# Side-chain replacements in a minibinder for archaeal Ribonuclease P protein component 3

The target is Ribonuclease P protein component 3 from Archaea.

Target sequence: MQHIYSAVDMRGIRNDYFKTVVSTEPNMGDYLALELTPETFSNRRSRIREANPDIVYAQGKDLSFNRQVLESPEIDVLSRPYPIDDTLARLASRNGTAFEICVAPLRSMRGYVRARHFQSLMKTIELALRRDVDIVITSGASSPMDVFTPRELVAFGVVLGMDYPQAKASVTAIPRAVLGVDSR

Starting binder sequence: MERPKQLVEELNAAAPNDIGIVLKIMAAYEEFSKEERAALKKLLREHATSKEMVAMIFSFMKKVEKAEQ

Structure prediction before any mutation:
Amino acid sequence: MQHIYSAVDMRGIRNDYFKTVVSTEPNMGDYLALELTPETFSNRRSRIREANPDIVYAQGKDLSFNRQVLESPEIDVLSRPYPIDDTLARLASRNGTAFEICVAPLRSMRGYVRARHFQSLMKTIELALRRDVDIVITSGASSPMDVFTPRELVAFGVVLGMDYPQAKASVTAIPRAVLGVDSR
Amino acid sequence: MERPKQLVEELNAAAPNDIGIVLKIMAAYEEFSKEERAALKKLLREHATSKEMVAMIFSFMKKVEKAEQ
């Protein structure tokens, strides 16, 4: 179909819906992200040098580790940004670290676990909006059959408590700014 | 109206808790005409089998309509 909004998926694979895609796998997107885990975070400088990524993510774990991520200038995006409290949201805003809200984990969740995950995402979004933290909404697609469209990602943000302009910005202007690209 | 009917059929055929079809319906509602929206609402009330999924969709529809005022 067409590239609605000239949207950006900051976690996916190349497809016909998004003008720009960032992938964690080489050659699967327009740009490469390195995602650090709690296990690899201490080696982040050498891993960044070796991977030469266009952007760097770190996976959230707990309040203590998430603070460490948000204090680290090498990290552009906190993925799995939960748990988050008001102090961490203020830190993210001050340091310019974005939060990623990804649809993909919900595919593997059911029942009570899924309800708790929705609550976590809603709380993270509430704190991020209150403290003016950049939010990017992503599909997490690992195959063409897993792709969500830009309108589906916007709907996801609205369900989680964003208003329309905010949710739309989270797949357009905000990802472009976070990635450092300006599409004209 | 084939598109609203097809979406409700997909919803009823989907696995329980399939977030993908729910988001697809929500995205379609945003684009739909007034007539397509009315048809979708009627079909959801009369033919959808999952009350939880339907409730999420109706909650989203209210937010869309409020935002368009």

All structures and binding outcomes here are computed predictions, not measurements.

## Round 1: Leu23Gly

Problem: State how Leu23Gly, in binder helix 2, alters the interaction with the target.

Solution: The predicted interaction is greatly diminished. Leu23 rests against target Phe148, Glu152, Ala155 and Phe156, whereas glycine only grazes Glu152 and Phe156. Binder Ile19 picks up Phe156, but losing leucine probably leaves this largely nonpolar patch poorly covered. The starting design remains the reference, the best design so far and the basis for the next round.

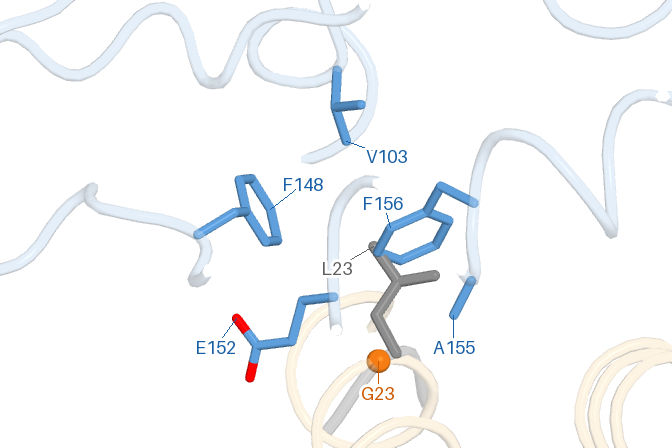
Leu23Gly, with the old side chain in gray, the replacement in orange and target residues, including Phe148, Glu152 and Phe156, in blue. In every panel, a dashed line is a polar contact in that particular model; some don't hold up in repeat predictions, and the text doesn't count them.

## Round 2: Lys24Gly and Glu30Trp

Problem: Is the helix 2 variant with Lys24Gly and Glu30Trp worth pursuing for binding?

Solution: No, it is predicted to bind worse. Trp30 keeps contact with target Tyr164 and adds Val158, but gives up the glutamate's salt bridge to target Arg151. Position 24 only brushes target Glu152 either way. The lost charge pair or glycine's tendency to loosen helices could be responsible.

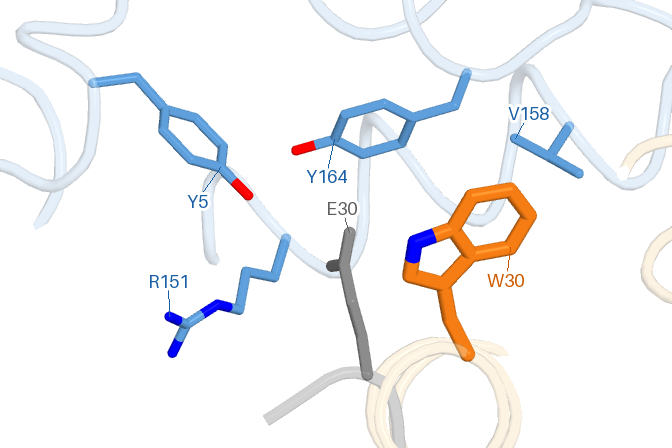
Glu30Trp beside target Arg151, Val158 and Tyr164.

## Round 3: Phe60Gln and Val64Asp

Problem: If built, would a variant with Phe60Gln and Val64Asp in helix 4 beat the reference?

Solution: Probably not; it is expected to fall far short. In the reference, Phe60 meets target Ala155, Val158 and Tyr164, and Val64 also touches that tyrosine. The variant cannot be placed reliably, suggesting that this polar pair suits the hydrophobic surface poorly.

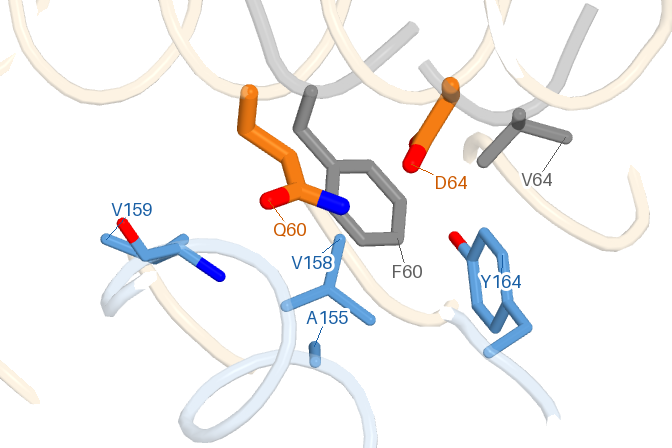
Phe60Gln and Val64Asp with target Ala155, Val158, Val159 and Tyr164.

## Round 4: Met26Ile and Ala39Glu

Problem: Do Met26Ile in helix 2 and Ala39Glu in helix 3 improve complementarity with the target?

Solution: Yes, predicted binding improves greatly. Met26 touches target Ala155 and Val159, while the shorter, branched isoleucine keeps only Ala155. Position 39 has no lasting target contact in either form. Elsewhere, binder Leu23 trades target Glu152 and Ala155 for Val103, binder Glu30 gains target Ala155, and binder Glu52 hydrogen-bonds to the backbone of target Gly111. Binder Asn17 loses its backbone hydrogen bond to target Arg114.

The binder may be settling into a better fit, although neither replacement can be credited alone. Both carry forward into the new reference.

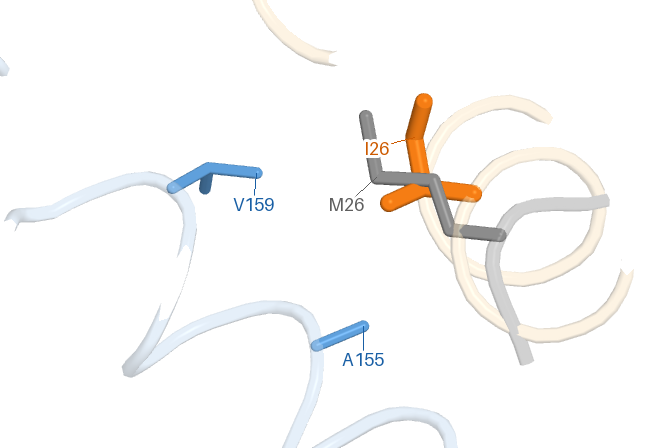
Met26Ile next to target Ala155 and Val159.

## Round 5: Ile26Arg and Glu52Asp

Problem: Does binding survive Ile26Arg in helix 2 and Glu52Asp in helix 4 intact?

Solution: No, modelled binding weakens sharply, and no dependable arrangement emerges. In the reference, Ile26 sits against target Ala155, while Glu52 bonds to the target's Gly111 backbone and forms a salt bridge with Arg114. Arginine may be too large and polar for the first site, and aspartate too short for the second.

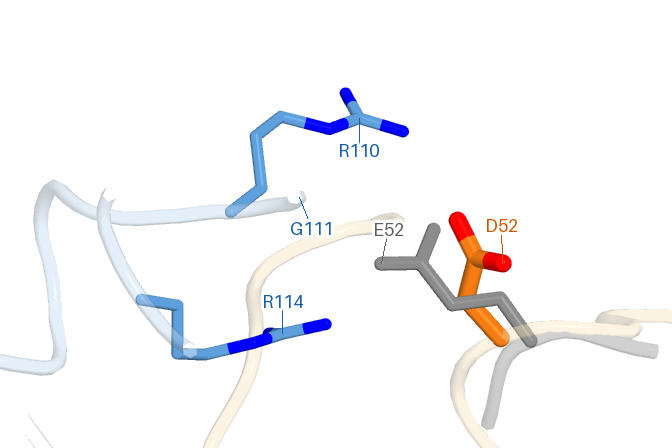
Glu52Asp laid onto the reference pose, with target Arg110, Gly111 and Arg114.

## Round 6: Phe60Met and Lys63Ile

Problem: Could Phe60Met and Lys63Ile, both in helix 4, boost affinity?

Solution: No, predicted affinity falls steeply. In the current reference, Phe60 lies against target Phe118 and Val159, and Lys63 leans on the same valine. The variant's placement is uncertain, but both new residues are nonpolar, so hydrophobicity alone seems insufficient here.

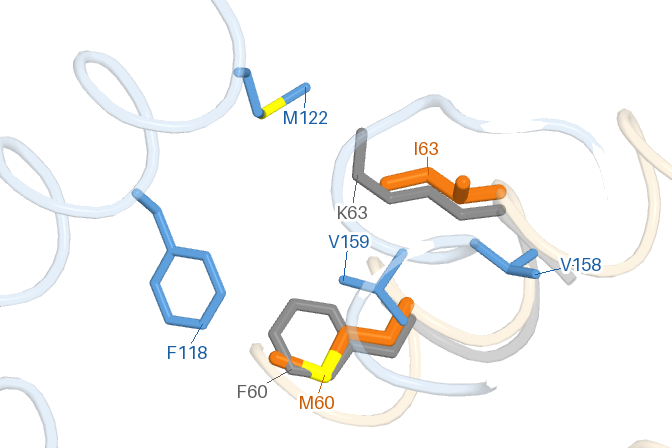
Phe60Met and Lys63Ile near target Phe118, Met122, Val158 and Val159.

## Round 7: Glu52Asp and Phe60Lys

Problem: State how Glu52Asp and Phe60Lys in helix 4 alter the interaction.

Solution: The computed interaction is much diminished. Asp52, one carbon shorter than glutamate, holds neither target Gly111 nor Arg114. Lys60 still reaches target Val159 but loses Phe118 and brings a charge to a nonpolar site. Either change could account for the decline.

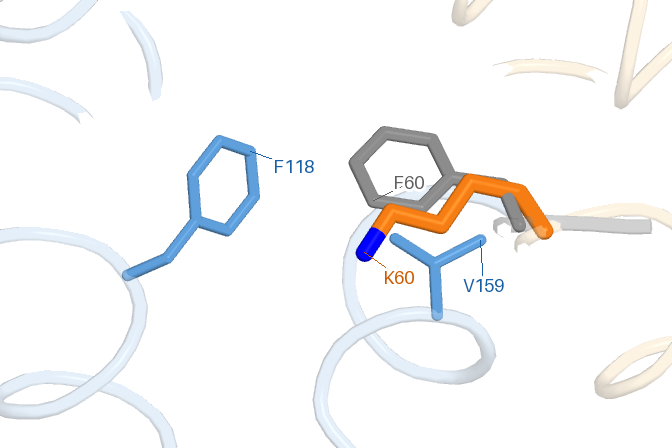
Phe60Lys with target Phe118 and Val159.

## Round 8: Ile19Gln and Lys63Leu

Problem: Is a variant with Ile19Gln in helix 2 and Lys63Leu in helix 4 worth pursuing?

Solution: No, it is predicted to bind far worse and has no trustworthy bound structure. In the reference, Ile19 nestles among target Leu106, Arg107 and Phe118, and Lys63 contacts target Val159. Burying glutamine's polar amide may be costly, though Leu63 could share the blame.

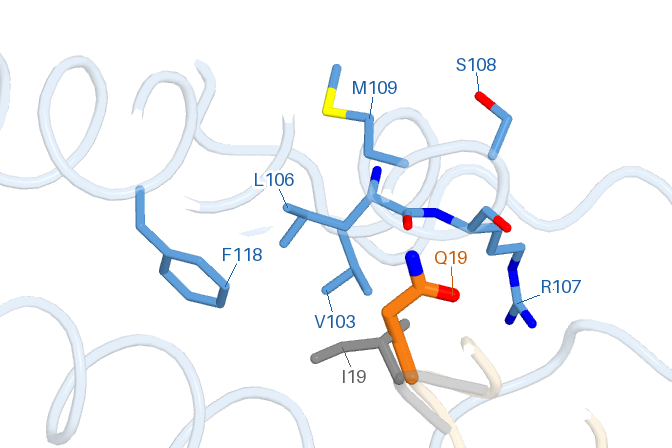
Ile19Gln laid onto the reference pose, near target Leu106, Arg107 and Phe118.

## Round 9: Glu9Lys and Ala28Glu

Problem: Assuming it were built, would a variant with Glu9Lys in helix 1 and Ala28Glu in helix 2 outdo the reference?

Solution: Most likely, yes; predicted binding is better. Neither position touches the target consistently before or after, so the contacts do not explain the gain. Both replacements join the reference.

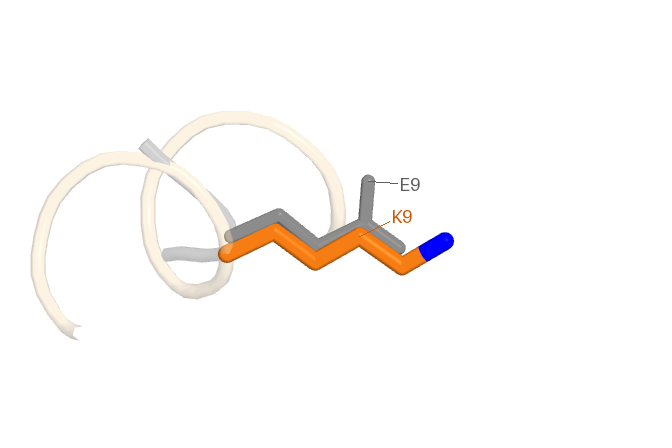
Glu9Lys, with no target residue close enough to be drawn.

## Round 10: Ile19Leu and Leu23Ile

Problem: Do Ile19Leu and Leu23Ile make helix 2 more complementary to the target?

Solution: No, computed binding worsens greatly. Position 19 keeps target Leu106 but loses Arg107 and Phe118. Position 23 keeps target Phe148 but exchanges Val103 and Phe156 for Glu152. Hydrogen bonds from binder Asn17 and Glu52 to the backbone of target Arg107 and Gly111 also disappear. Leucine and isoleucine are isomers, so branching probably matters at one or both sites.

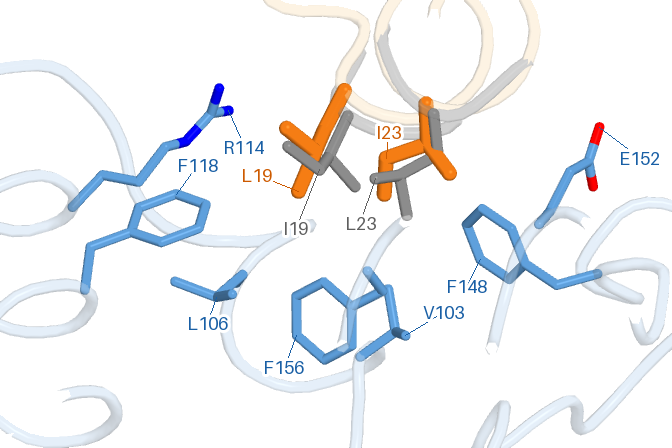
Ile19Leu and Leu23Ile among target Val103, Leu106, Phe118, Phe148 and Phe156.

## Round 11: Ile19His

Problem: Does binding survive Ile19His in helix 2 intact?

Solution: No, it is predicted to weaken severely. Isoleucine fits against target Leu106, Arg107 and Phe118, while the histidine variant finds no reliable position. A flat, polar ring is probably a poor substitute for a branched hydrocarbon here.

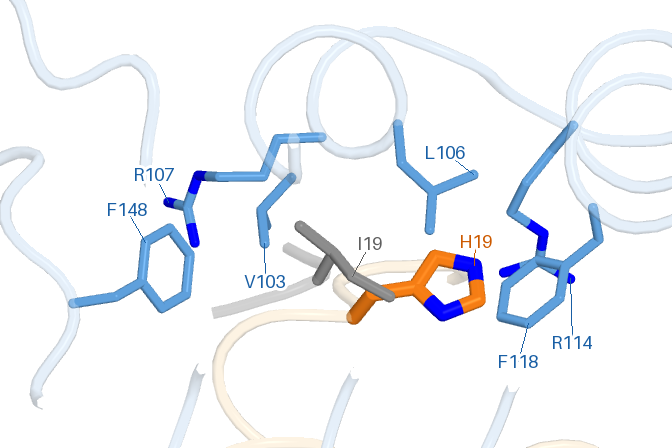
Ile19His with target Val103, Leu106, Arg107 and Phe118.

## Round 12: Phe60Leu

Problem: Could Phe60Leu in helix 4 strengthen the binder's hold?

Solution: No, it is expected to reduce binding greatly. Leucine retains target Val159 but loses Phe118. Binder Glu52 also loses its salt bridge to target Arg114, and binder Ala67 its contact with target Tyr164. This lone replacement suggests that position 60 needs the aromatic ring's reach and shape, consistent with the glutamine, methionine and lysine variants.

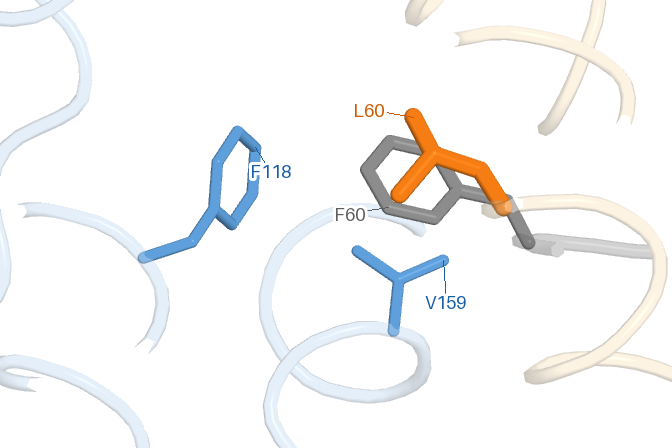
Phe60Leu beside target Phe118 and Val159.

## Round 13: Pro16Asp and Ala27His

Problem: State how Pro16Asp in a binder loop and Ala27His in helix 2 alter the interaction.

Solution: The modelled interaction is greatly diminished. Pro16 only skims target Arg110 and Arg114, whereas aspartate forms a salt bridge with Arg110. His27 keeps alanine's contact with target Arg151 but loses Glu152. Crowding by histidine, or a floppier loop without proline, may outweigh the new charge pair.

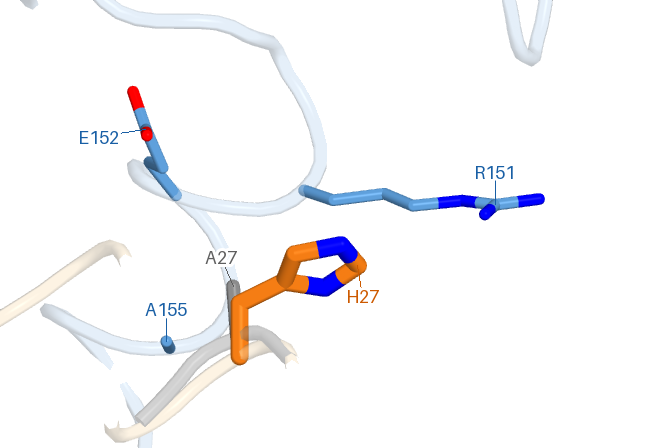
Ala27His near target Arg151, Glu152 and Ala155.

## Round 14: Lys24Tyr and Ile26Arg

Problem: Does the helix 2 variant with Lys24Tyr and Ile26Arg merit pursuit?

Solution: No, predicted binding is far worse, and its placement is unresolved. In the reference, Lys24 hardly reaches target Glu152, while Ile26 rests on target Ala155. Both Arg26 variants fare badly, which hints that a bulky charged residue is unwelcome there, although neither tests it alone.

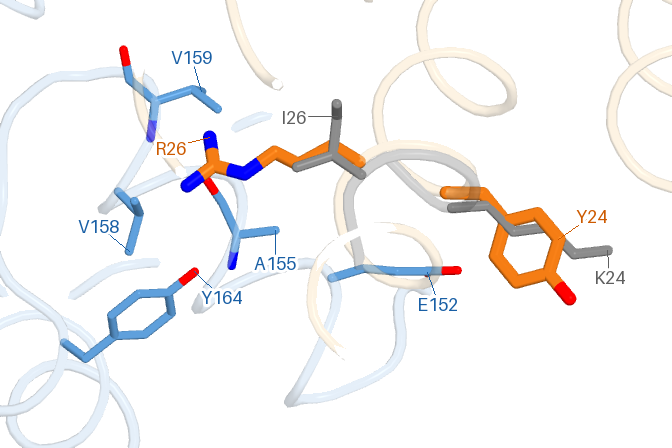
Lys24Tyr and Ile26Arg laid onto the reference pose, with target Glu152, Ala155 and Val159.

## Round 15: Val64Leu

Problem: If built, would a variant with Val64Leu in helix 4 beat the reference?

Solution: Probably not; it is predicted to trail by a wide margin. Valine lightly brushes target Val158 and Tyr164, while the larger leucine sits firmly against Tyr164. Binder Glu31 also gains target Arg151. These added contacts leave the decline unexplained.

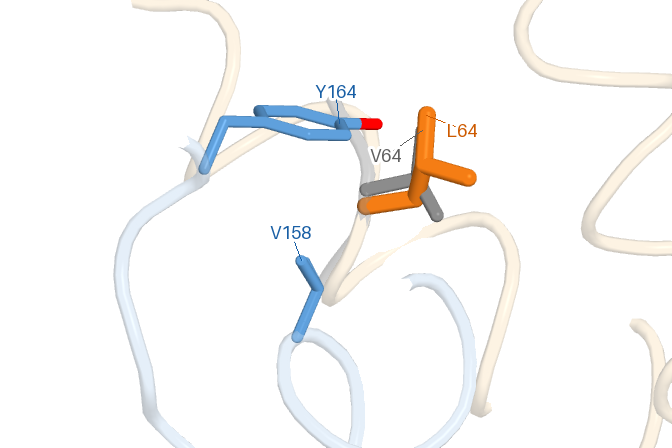
Val64Leu with target Val158 and Tyr164.

## Round 16: Met56Glu

Problem: Does Met56Glu in helix 4 improve complementarity at the interface?

Solution: Yes, predicted binding improves. Methionine merely lies against target Arg114, whereas glutamate forms a salt bridge with it, taking over from binder Glu52. Binder Asn17 regains its backbone hydrogen bond to that arginine, and binder Ile19 adds target Val103 and Arg114. Matching a positive residue with a nearby carboxylate plausibly explains the gain. Met56Glu enters the reference.

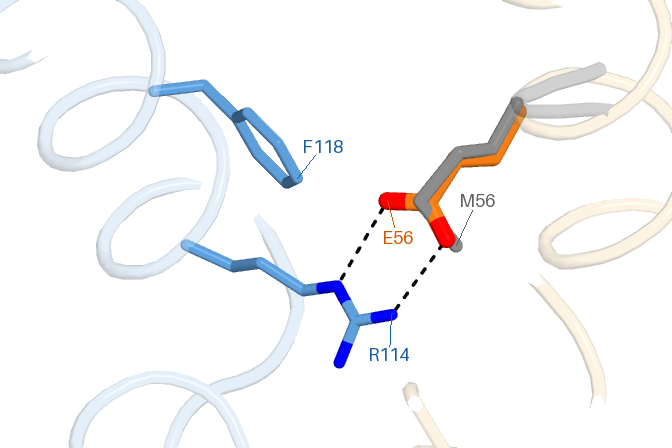
Met56Glu beside target Arg114 and Phe118.

## Round 17: Ile19Arg

Problem: Does binding come through Ile19Arg in helix 2 intact?

Solution: No, computed binding weakens drastically. Ile19 now contacts target Val103, Leu106, Arg107 and Arg114, while the variant yields no dependable complex. A long, positive side chain probably suits neither the nonpolar residues nor the two target arginines.

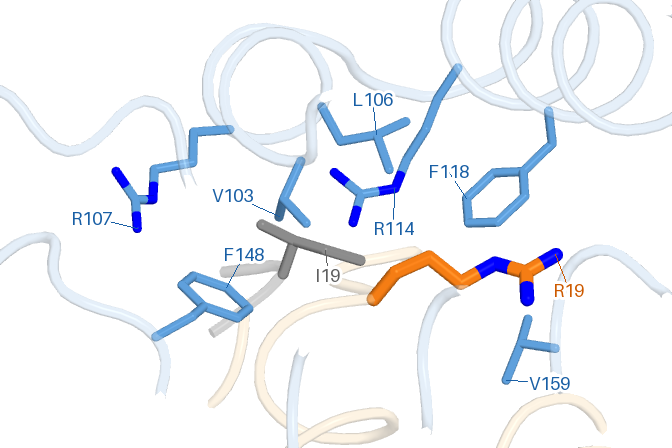
Ile19Arg among target Val103, Leu106, Arg107 and Arg114.

## Glu9Lys, Met26Ile, Ala28Glu, Ala39Glu and Met56Glu together

The best design overall comes from round 16 and carries these five replacements. It is predicted to bind far better than the start, with a confidently modelled interface.

Final binder sequence: MERPKQLVKELNAAAPNDIGIVLKIIAEYEEFSKEERAELKKLLREHATSKEMVAEIFSFMKKVEKAEQ

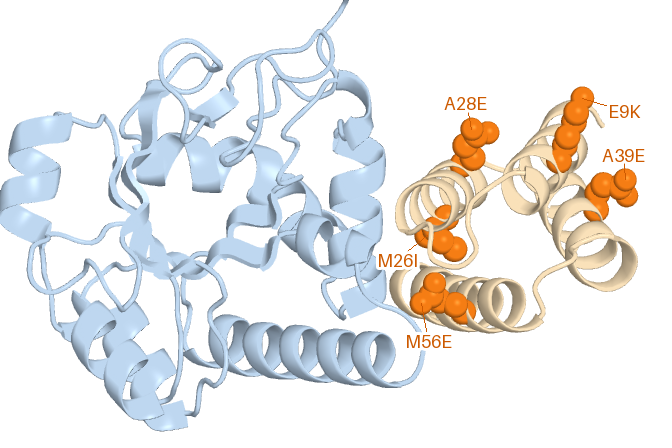
The whole final complex, with the target in pale blue, the binder in pale orange and side chains that differ from the start as orange spheres.

## What this target wants from a binder

The predictions favor three precisely shaped hydrophobic anchors on the binder: isoleucine at 19 against target Val103, Leu106, Arg107 and Arg114; leucine at 23 against target Val103, Phe148 and Phe156; and phenylalanine at 60 across target Phe118 and Val159. Compact binder residues, Ile26 and Ala27, appear to suit the target helix bearing Arg151, Glu152 and Ala155, though that evidence comes from paired replacements. Binder Glu30 and Ala67 meet target Tyr164, and binder Lys63 meets target Val159.

Around the target's positively charged loop and adjoining helix, the predictions favor glutamates. Binder Glu52 pairs with target Arg110 and hydrogen-bonds to the Gly111 backbone, while binder Glu56 pairs with target Arg114. Binder Asn17 adds hydrogen bonds to target Arg107 and Arg114.

The predictions argue against shrinking or reshaping the anchors, making them polar, or enlarging Val64 to leucine. Less certainly, they disfavor arginine at 26, bulky rings at 27 and 30, and aspartate at 52. An added contact or salt bridge does not by itself ensure better predicted binding.